The target is the anti-sigma F factor of Syntrophomonadaceae, or possibly one domain of it. The binding site consists of an exposed β-strand and the helical surface and loops beside it.

Target sequence: MSIVNYVRFEFPSLPENVSFARSCVGAFVSQLNCTLDDIEEIKLVVSEAVSNCIIHGYENRNDGKIEIIASLLDDRSLELTVKDYGKGIENLEQAMQPSYSSDPNRMGLGFTFMKSFMDEMEISTQPHEGTSVLLKRHFLNRDRQAYA

Starting design, a 69-residue minibinder: NNGEDQEFAVAFPPSKDPEKRKKLVEEIAKIAEEFGLEMKVEELGGHLVIMLKGNITEELKEKVREVIR

Predicted structure:
Amino acid sequence: MSIVNYVRFEFPSLPENVSFARSCVGAFVSQLNCTLDDIEEIKLVVSEAVSNCIIHGYENRNDGKIEIIASLLDDRSLELTVKDYGKGIENLEQAMQPSYSSDPNRMGLGFTFMKSFMDEMEISTQPHEGTSVLLKRHFLNRDRQAYA
Amino acid sequence: NNGEDQEFAVAFPPSKDPEKRKKLVEEIAKIAEEFGLEMKVEELGGHLVIMLKGNITEELKEKVREVIR
């Protein structure tokens, strides 16, 4: 598979940049022939991923760096990476739990939510070095009519 | 880089191919052993989650991605 297009951008961990990042990635993904619902789902995932960086990675500090790389592949896949350099995740097994069943997910990292919209999720983390989340989704080619 | 163990997780939706899922876990287990990593496998909400802990390199990640392919 090869990359057809990509965007890379970074911004400080300001709360207002959640909506900025969501809008940027949404516009980028609109290059695919996918549905508006597909785009809205990706925007929700981006919002959750960036909010994790701000709230959990940087503990609401405004001076942390957040990096996003979004790539469109020739098989109609999106690869999305969201990276912070914050405190990292101390217990990844716990962070992966679908915590809603016994507790409001106020403190959760939303991985259950994000992976429900994506085909693959990778998480790399180290205490005090930050966290990187890579998300992949394949979009079906919309084919209204087959003439041949 | 601070000498602490790194953690790397890969999560997949409910399997469309259970045999491929089993083979995937076996292949990643071989990679984990080769790199001296701790490995845990769980099902969380129907998703397969494979977690590795230790010295996680880019070479390790690429080998895992090749198996996932």

The binder's first strand pairs with the target strand running from Asp119 to Gln126, while its second and third strands face target Glu93, Met96 and Lys115. Throughout, residues numbered up to 69 are the binder's, and higher numbers are the target's. Each trial mutates the template, meaning the best design so far, and is compared with it. All structures and binding outcomes here are computed predictions, not measurements.

## Trial 1: V10I+A11V+M51N

Val10 rests against target Glu122, Ala11 pairs its backbone with Met121, and Met51 lies against Glu93. As long as V10I+A11V+M51N is included, the binder is predicted to fall far short of the template. The variant has no reliable bound structure. The bulkier branched residues may crowd the paired strands, or Asn51 may offer too little packing, but these effects cannot be separated.

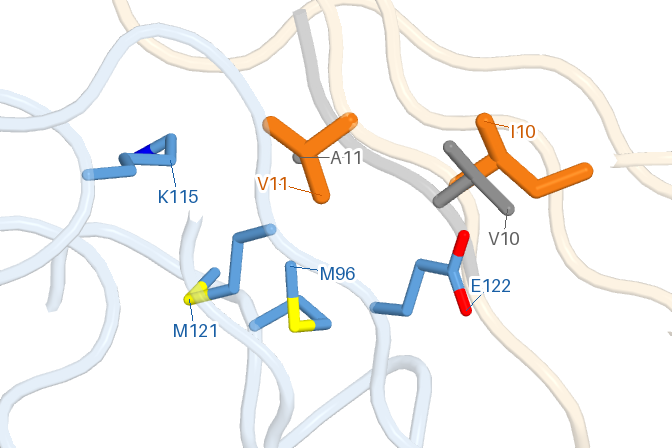
A11V and V10I overlaid on the template's pose near target Lys115, Met121 and Glu122, with old side chains gray, new ones orange and target residues blue. These views use one predicted model apiece and draw its polar contacts as dashes; the description keeps to bonds found in a majority of the models.

## Trial 2: E7W+F8L+A9G

Glu7 and Ala9 both touch target Leu92 and form backbone hydrogen bonds with Thr125 and Ile123, respectively. Between them, Phe8 lies against Glu122 and Ser124. Variant E7W+F8L+A9G, modelled against the target, shows a large loss in affinity.

Trp7 spreads over Asn91, Leu92, Glu93 and Thr125 and bonds to the Glu90 backbone, while Leu8 keeps the old contacts. Gly9 loses Leu92, and binder Glu42 and Arg65 also lose packing. Glycine's flexibility may weaken the strand by more than tryptophan can repay.

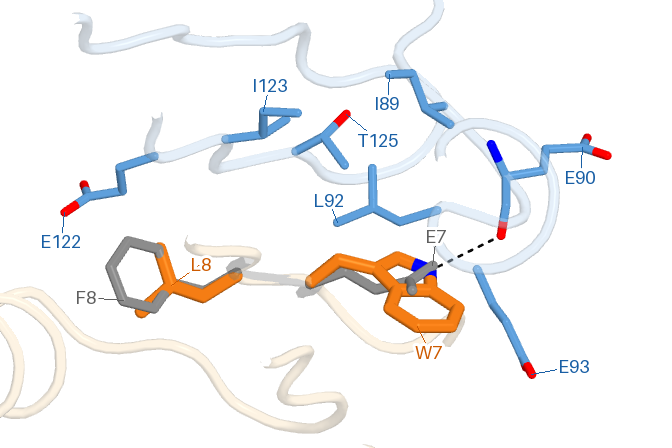
E7W and F8L beside target Glu90, Leu92, Glu122 and Thr125.

## Trial 3: A9M

Ala9 presents a methyl group to target Leu92 while its backbone pairs with Ile123. If you make A9M in this binder, predicted binding drops sharply. No dependable pose emerges, so the cause is uncertain. Perhaps the longer side chain cannot settle among its present neighbours.

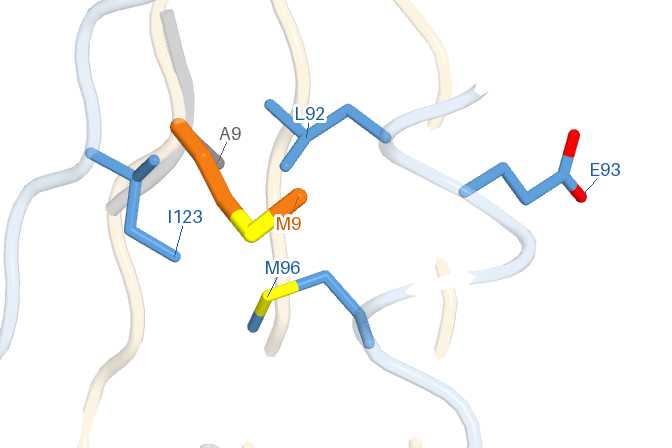
A9M overlaid on the template's pose near target Leu92, Met96 and Ile123.

## Trial 4: D5Y

Asp5, in the binder's opening loop, only grazes target Gln126 and Pro127. Versus the template, the D5Y variant is predicted to be much the weaker binder. Tyr5 makes just as little contact. Although binder Gln6 gains a hydrogen bond to Gln126, Asn2 and Glu4 lose theirs to this part of the target, suggesting that the mutation shifts the loop.

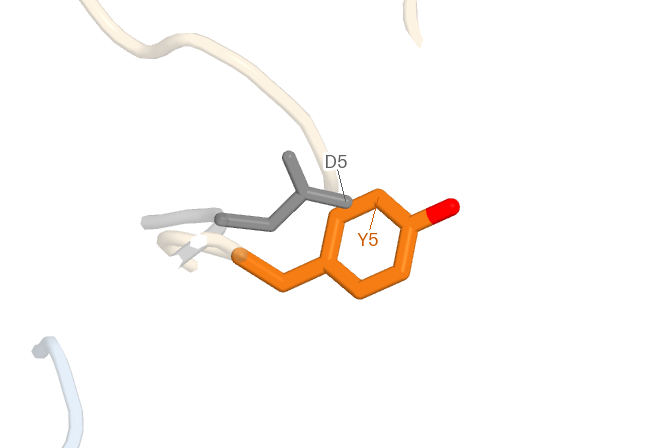
D5Y, with no target residue near enough to be drawn.

## Trial 5: E7Y+F8L+A9I

Glu7 and Ala9 face target Leu92, while Phe8 points the other way, toward Glu122 and Ser124. Swap in E7Y+F8L+A9I and the design ends up a far weaker binder in the prediction. It cannot be placed on the target with confidence. An aromatic ring and a branched side chain may be hard to fit together near Leu92.

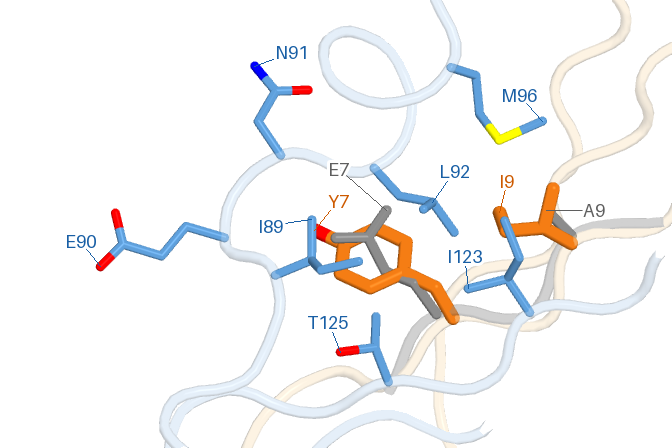
E7Y and A9I overlaid on the template's pose near target Leu92, Met96, Ile123 and Thr125.

## Trial 6: E7L

Glu7 sets a charged side chain against target Leu92 and pairs its backbone with Thr125. With E7L included, the binder is expected to underperform the template by a wide margin. Leu7 keeps both interactions and adds packing against Thr125, and binder Ala11 now reaches Lys115. These contacts do not explain the loss, although a nonpolar tip may suit the nearby target loop poorly.

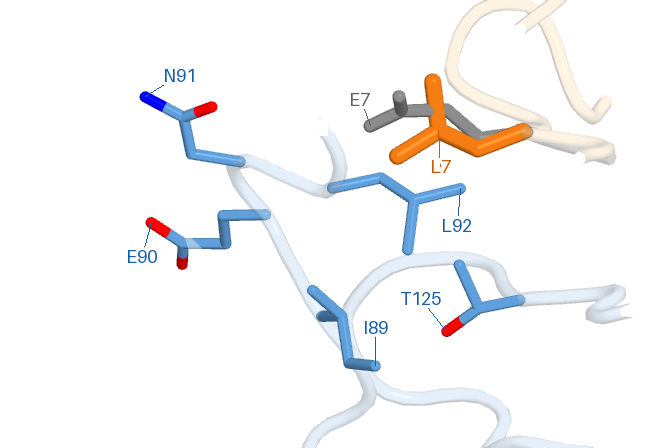
E7L among target Ile89, Glu90, Asn91, Leu92 and Thr125.

## Trial 7: E7R

This mutation reverses the charge of Glu7, next to target Leu92 and Thr125. For variant E7R, the computed result is a large loss in affinity, with no trustworthy pose. Arginine can donate hydrogen bonds, but its length or charge may be unsuitable here.

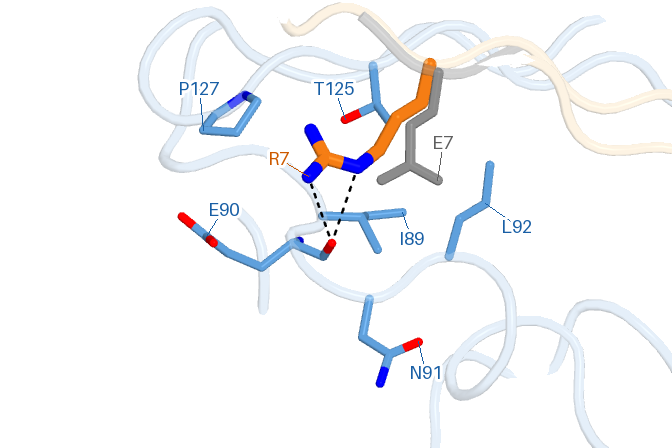
E7R near target Glu90, Leu92, Thr125 and Pro127.

## Trial 8: Q6E

Gln6 leans on target Gln126, and glutamate offers nearly the same shape with a negative charge. If you make Q6E, modelled binding falls steeply. Glu6 still touches Gln126 and adds a hydrogen bond to Ser124, so the contacts alone do not account for the result. One possibility is the cost of drawing a charge partly out of water.

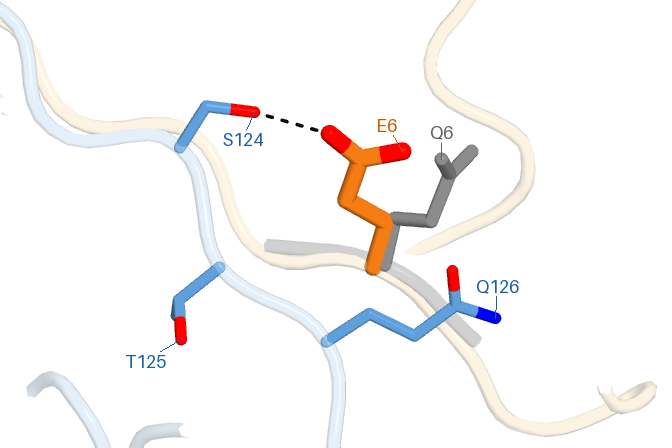
Q6E beside target Ser124, Thr125 and Gln126.

## Trial 9: E4T+A9F+A11F

Glu4 touches target Pro127 and bonds through its backbone to Gln126. Ala9 and Ala11 pair with Ile123 and Met121. Versus the template, E4T+A9F+A11F is expected to bind far more weakly. No convincing complex is found, possibly because the new phenyl rings hold the strands too far apart to pair.

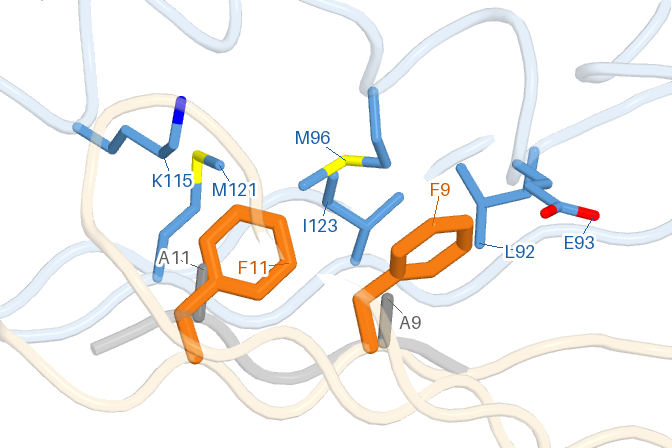
A9F and A11F overlaid on the template's pose near target Leu92, Met96, Lys115 and Met121.

## Trial 10: Q6D+V49I+K61E

Gln6 contacts target Gln126, Val49 sits against Met96, and Lys61 reaches from the binder's second helix to hydrogen-bond with Ser124. Swap in Q6D+V49I+K61E and predicted binding ends up much weaker. The pose is uncertain. Added negative charge may be unwelcome along a target strand that already carries Asp119, Glu120 and Glu122.

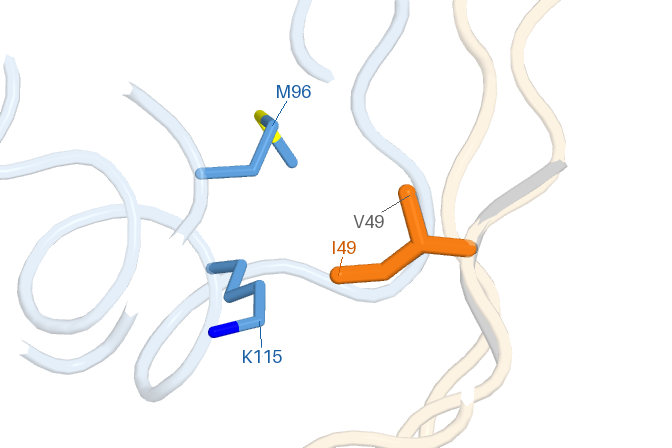
V49I overlaid on the template's pose near target Met96 and Lys115.

## Trial 11: N1S+L44D+H47Q

Asn1 brushes target Gln126, Leu44 rests on Met96, and His47 lies against Lys115 and bonds to its backbone. With N1S+L44D+H47Q included, the binder is predicted to track the template closely.

Ser1 stays peripheral, Asp44 leaves Met96 and only skims Pro98, and Gln47 touches Lys115 without the hydrogen bond. The lost contacts appear to be minor, unless the mutations offset each other. The starting design remains the template.

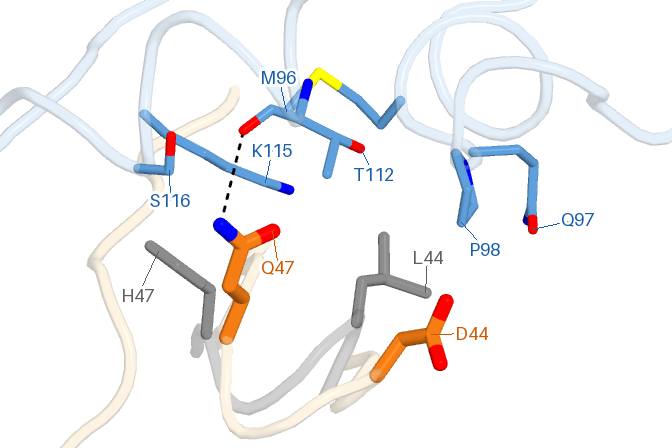
L44D and H47Q near target Met96, Pro98 and Lys115.

## Trial 12: F8R

Phe8 lays its ring across target Glu122 and Ser124. Variant F8R, assessed against the target, gives a large predicted loss in affinity. Arginine could in principle pair with Glu122, but no credible binding mode appears. The flat, strand-favoring phenylalanine may matter more than a complementary charge.

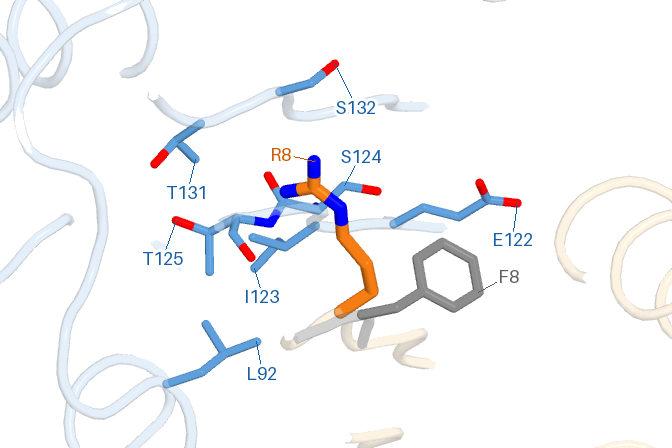
F8R overlaid on the template's pose near target Glu122, Ile123 and Ser124.

## Trial 13: E7Q+A9M+M51F

Glu7 and Ala9 touch target Leu92, and Met51, on the binder's third strand, touches Glu93. If you make E7Q+A9M+M51F, predicted binding rises sharply. This variant becomes the template.

Gln7 hydrogen-bonds to the backbones of Ile89, Glu90 and Leu92. Its neutral amide can both donate and accept, which may explain its fit where glutamate, leucine and arginine fare worse. Met9 packs among Leu92, Met96, Met121 and Ile123, and Phe51 covers Leu92, Glu93 and Met96. The strand pairing holds, and binder Asp5 and Leu44 gain hydrogen bonds as Asn2 and Glu4 give some up.

Since A9M alone is strongly unfavorable, methionine seems to need one or both companions, perhaps Phe51 to complete a hydrophobic cluster. The gain belongs to the combination.

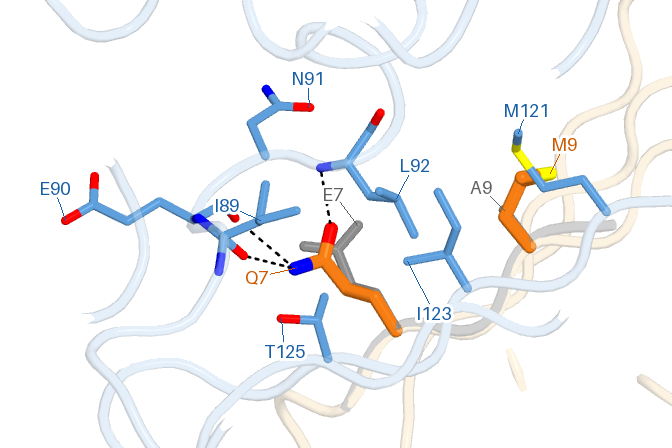
E7Q and A9M among target Ile89, Glu90, Leu92, Met121 and Ile123.

## Trial 14: D5E+Q6N+L44K

In the new template, Asp5 bonds to target Gln126, Gln6 rests against it, and the Leu44 backbone bonds to Lys115. Versus this template, D5E+Q6N+L44K is computed to be the weaker binder by far.

Glu5 keeps contact with Pro127, but the bond to Gln126 passes to Asn6. Lys44 loses the Lys115 bond and hardly reaches Gln97. A rearranged loop or added positive charge near Lys115 could be responsible.

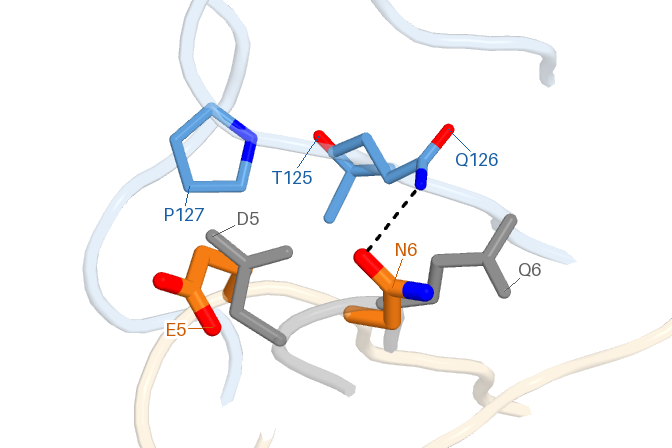
D5E and Q6N beside target Thr125, Gln126 and Pro127.

## Trial 15: H47D

His47 lies against the positively charged target Lys115. Swap in H47D and the design ends up a stronger binder in the prediction. Asp47 keeps the packing and adds a salt bridge to Lys115, which probably outweighs the loss of the Leu44 backbone bond to that residue. H47D joins the template.

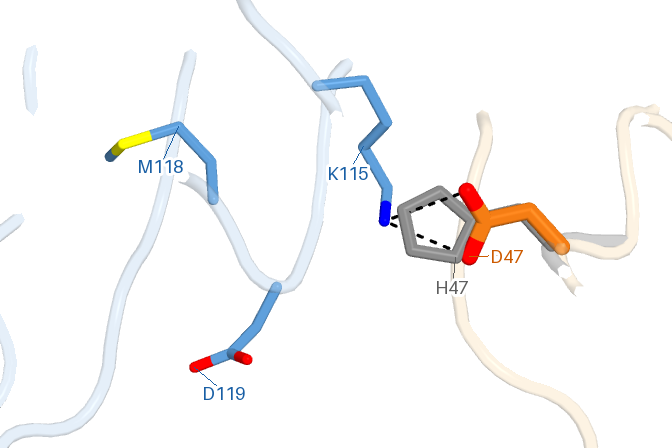
H47D near target Lys115, Met118 and Asp119.

## Trial 16: Q6T+A11V+F12K

Gln6 touches target Gln126, Ala11 touches Lys115 while pairing with Met121, and Phe12 sits at the fringe near Asp119 and Glu120. Variant Q6T+A11V+F12K shows a steep loss in computed affinity and has no well-defined pose. A11V is also present in trial 1, hinting that branching fits poorly here, though neither trial isolates it.

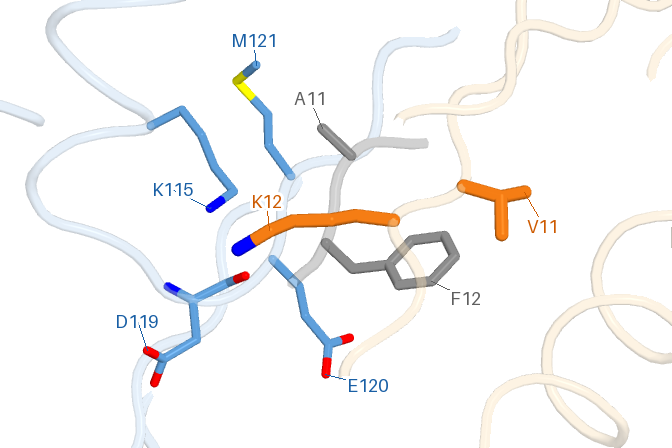
A11V and F12K overlaid on the template's pose near target Lys115, Asp119, Glu120 and Met121.

## Trial 17: K40E+D47E+F51M

Lys40 and Asp47 form salt bridges with target Glu93 and Lys115, respectively, while Phe51 covers Leu92, Glu93 and Met96. As long as K40E+D47E+F51M is included, the binder is expected to trail far behind the template.

Glu47 preserves its bridge, but Glu40 now puts a negative charge beside Glu93. Met51 misses Met96, and binder Met9 loses Met121. Repulsion and a looser hydrophobic cluster are both plausible causes.

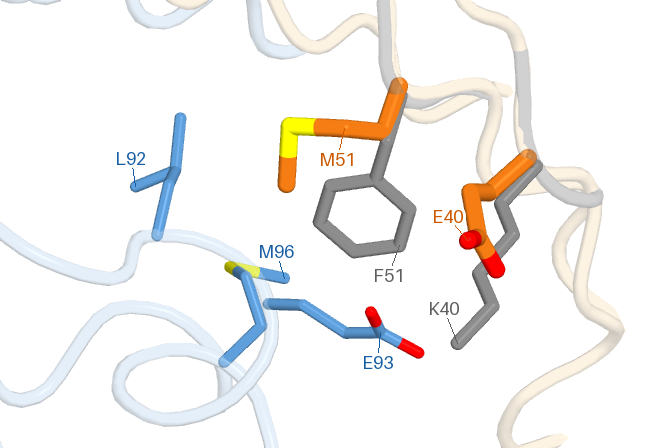
K40E and F51M facing target Leu92, Glu93 and Met96.

## Trial 18: D5H+A11W+K40I

Asp5 bonds to target Gln126, Ala11 meets Lys115 and Met121, and Lys40 pairs with Glu93. If you make D5H+A11W+K40I, predicted binding goes down a long way.

Trp11 spreads over Lys115 and Met118 through Met121, but Asp47 loses its packing against Lys115 and His5 makes no hydrogen bond. Ile40 merely touches Glu93, although binder Lys53 takes over the salt bridge. The broader contact apparently fails to compensate for the disturbed polar interactions, and the template is unchanged.

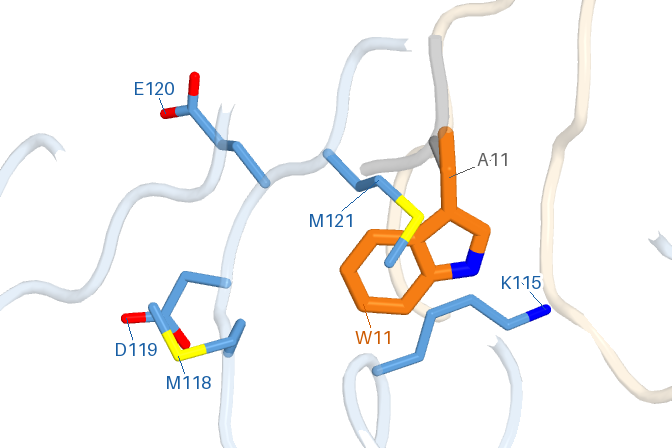
A11W against target Lys115, Met118, Asp119, Glu120 and Met121.

## What the target wants

The best design overall carries E7Q+A9M+H47D+M51F. It has a confidently modelled interface and is predicted to bind far better than the starting design.

Final sequence: NNGEDQQFMVAFPPSKDPEKRKKLVEEIAKIAEEFGLEMKVEELGGDLVIFLKGNITEELKEKVREVIR

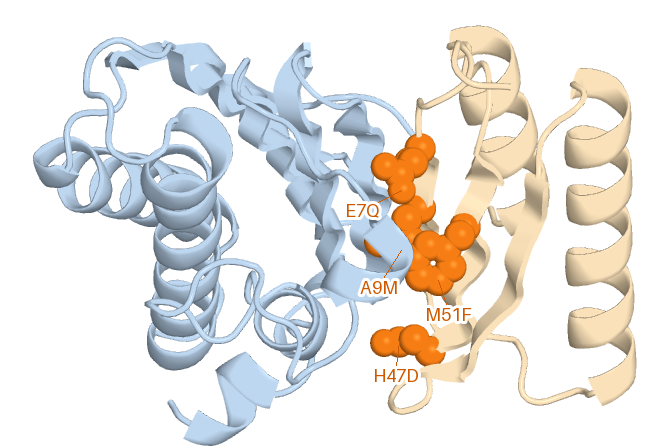
The final complex, with the target pale blue, the binder pale orange and side chains that differ from the start as orange spheres.

The predictions favor a binder strand whose positions 7, 9 and 11 pair with the backbone of target Thr125, Ile123 and Met121. On that frame, they favor a neutral amide at 7 to bond with the target backbone at Ile89, Glu90 and Leu92, together with methionine at 9 and phenylalanine at 51 to cover Leu92 and Met96. These are best treated as a set.

Around this core, the preferred design matches charges, with Asp47 facing target Lys115, Lys40 facing Glu93 and Arg65 facing Glu122. It also keeps an aromatic ring at 8, a small alanine at 11, Asp5 and Gln6 beside Gln126, and Lys61 bonded to Ser124.

The predictions disfavor tyrosine at 5, glutamate at 6, leucine or arginine at 7, arginine at 8, and methionine at 9 without its partners. Combined mutations also argue, less directly, against larger residues at 11 and acidic ones at 40 or 61. Extra contacts alone are a poor guide, since several variants gain them while losing predicted affinity.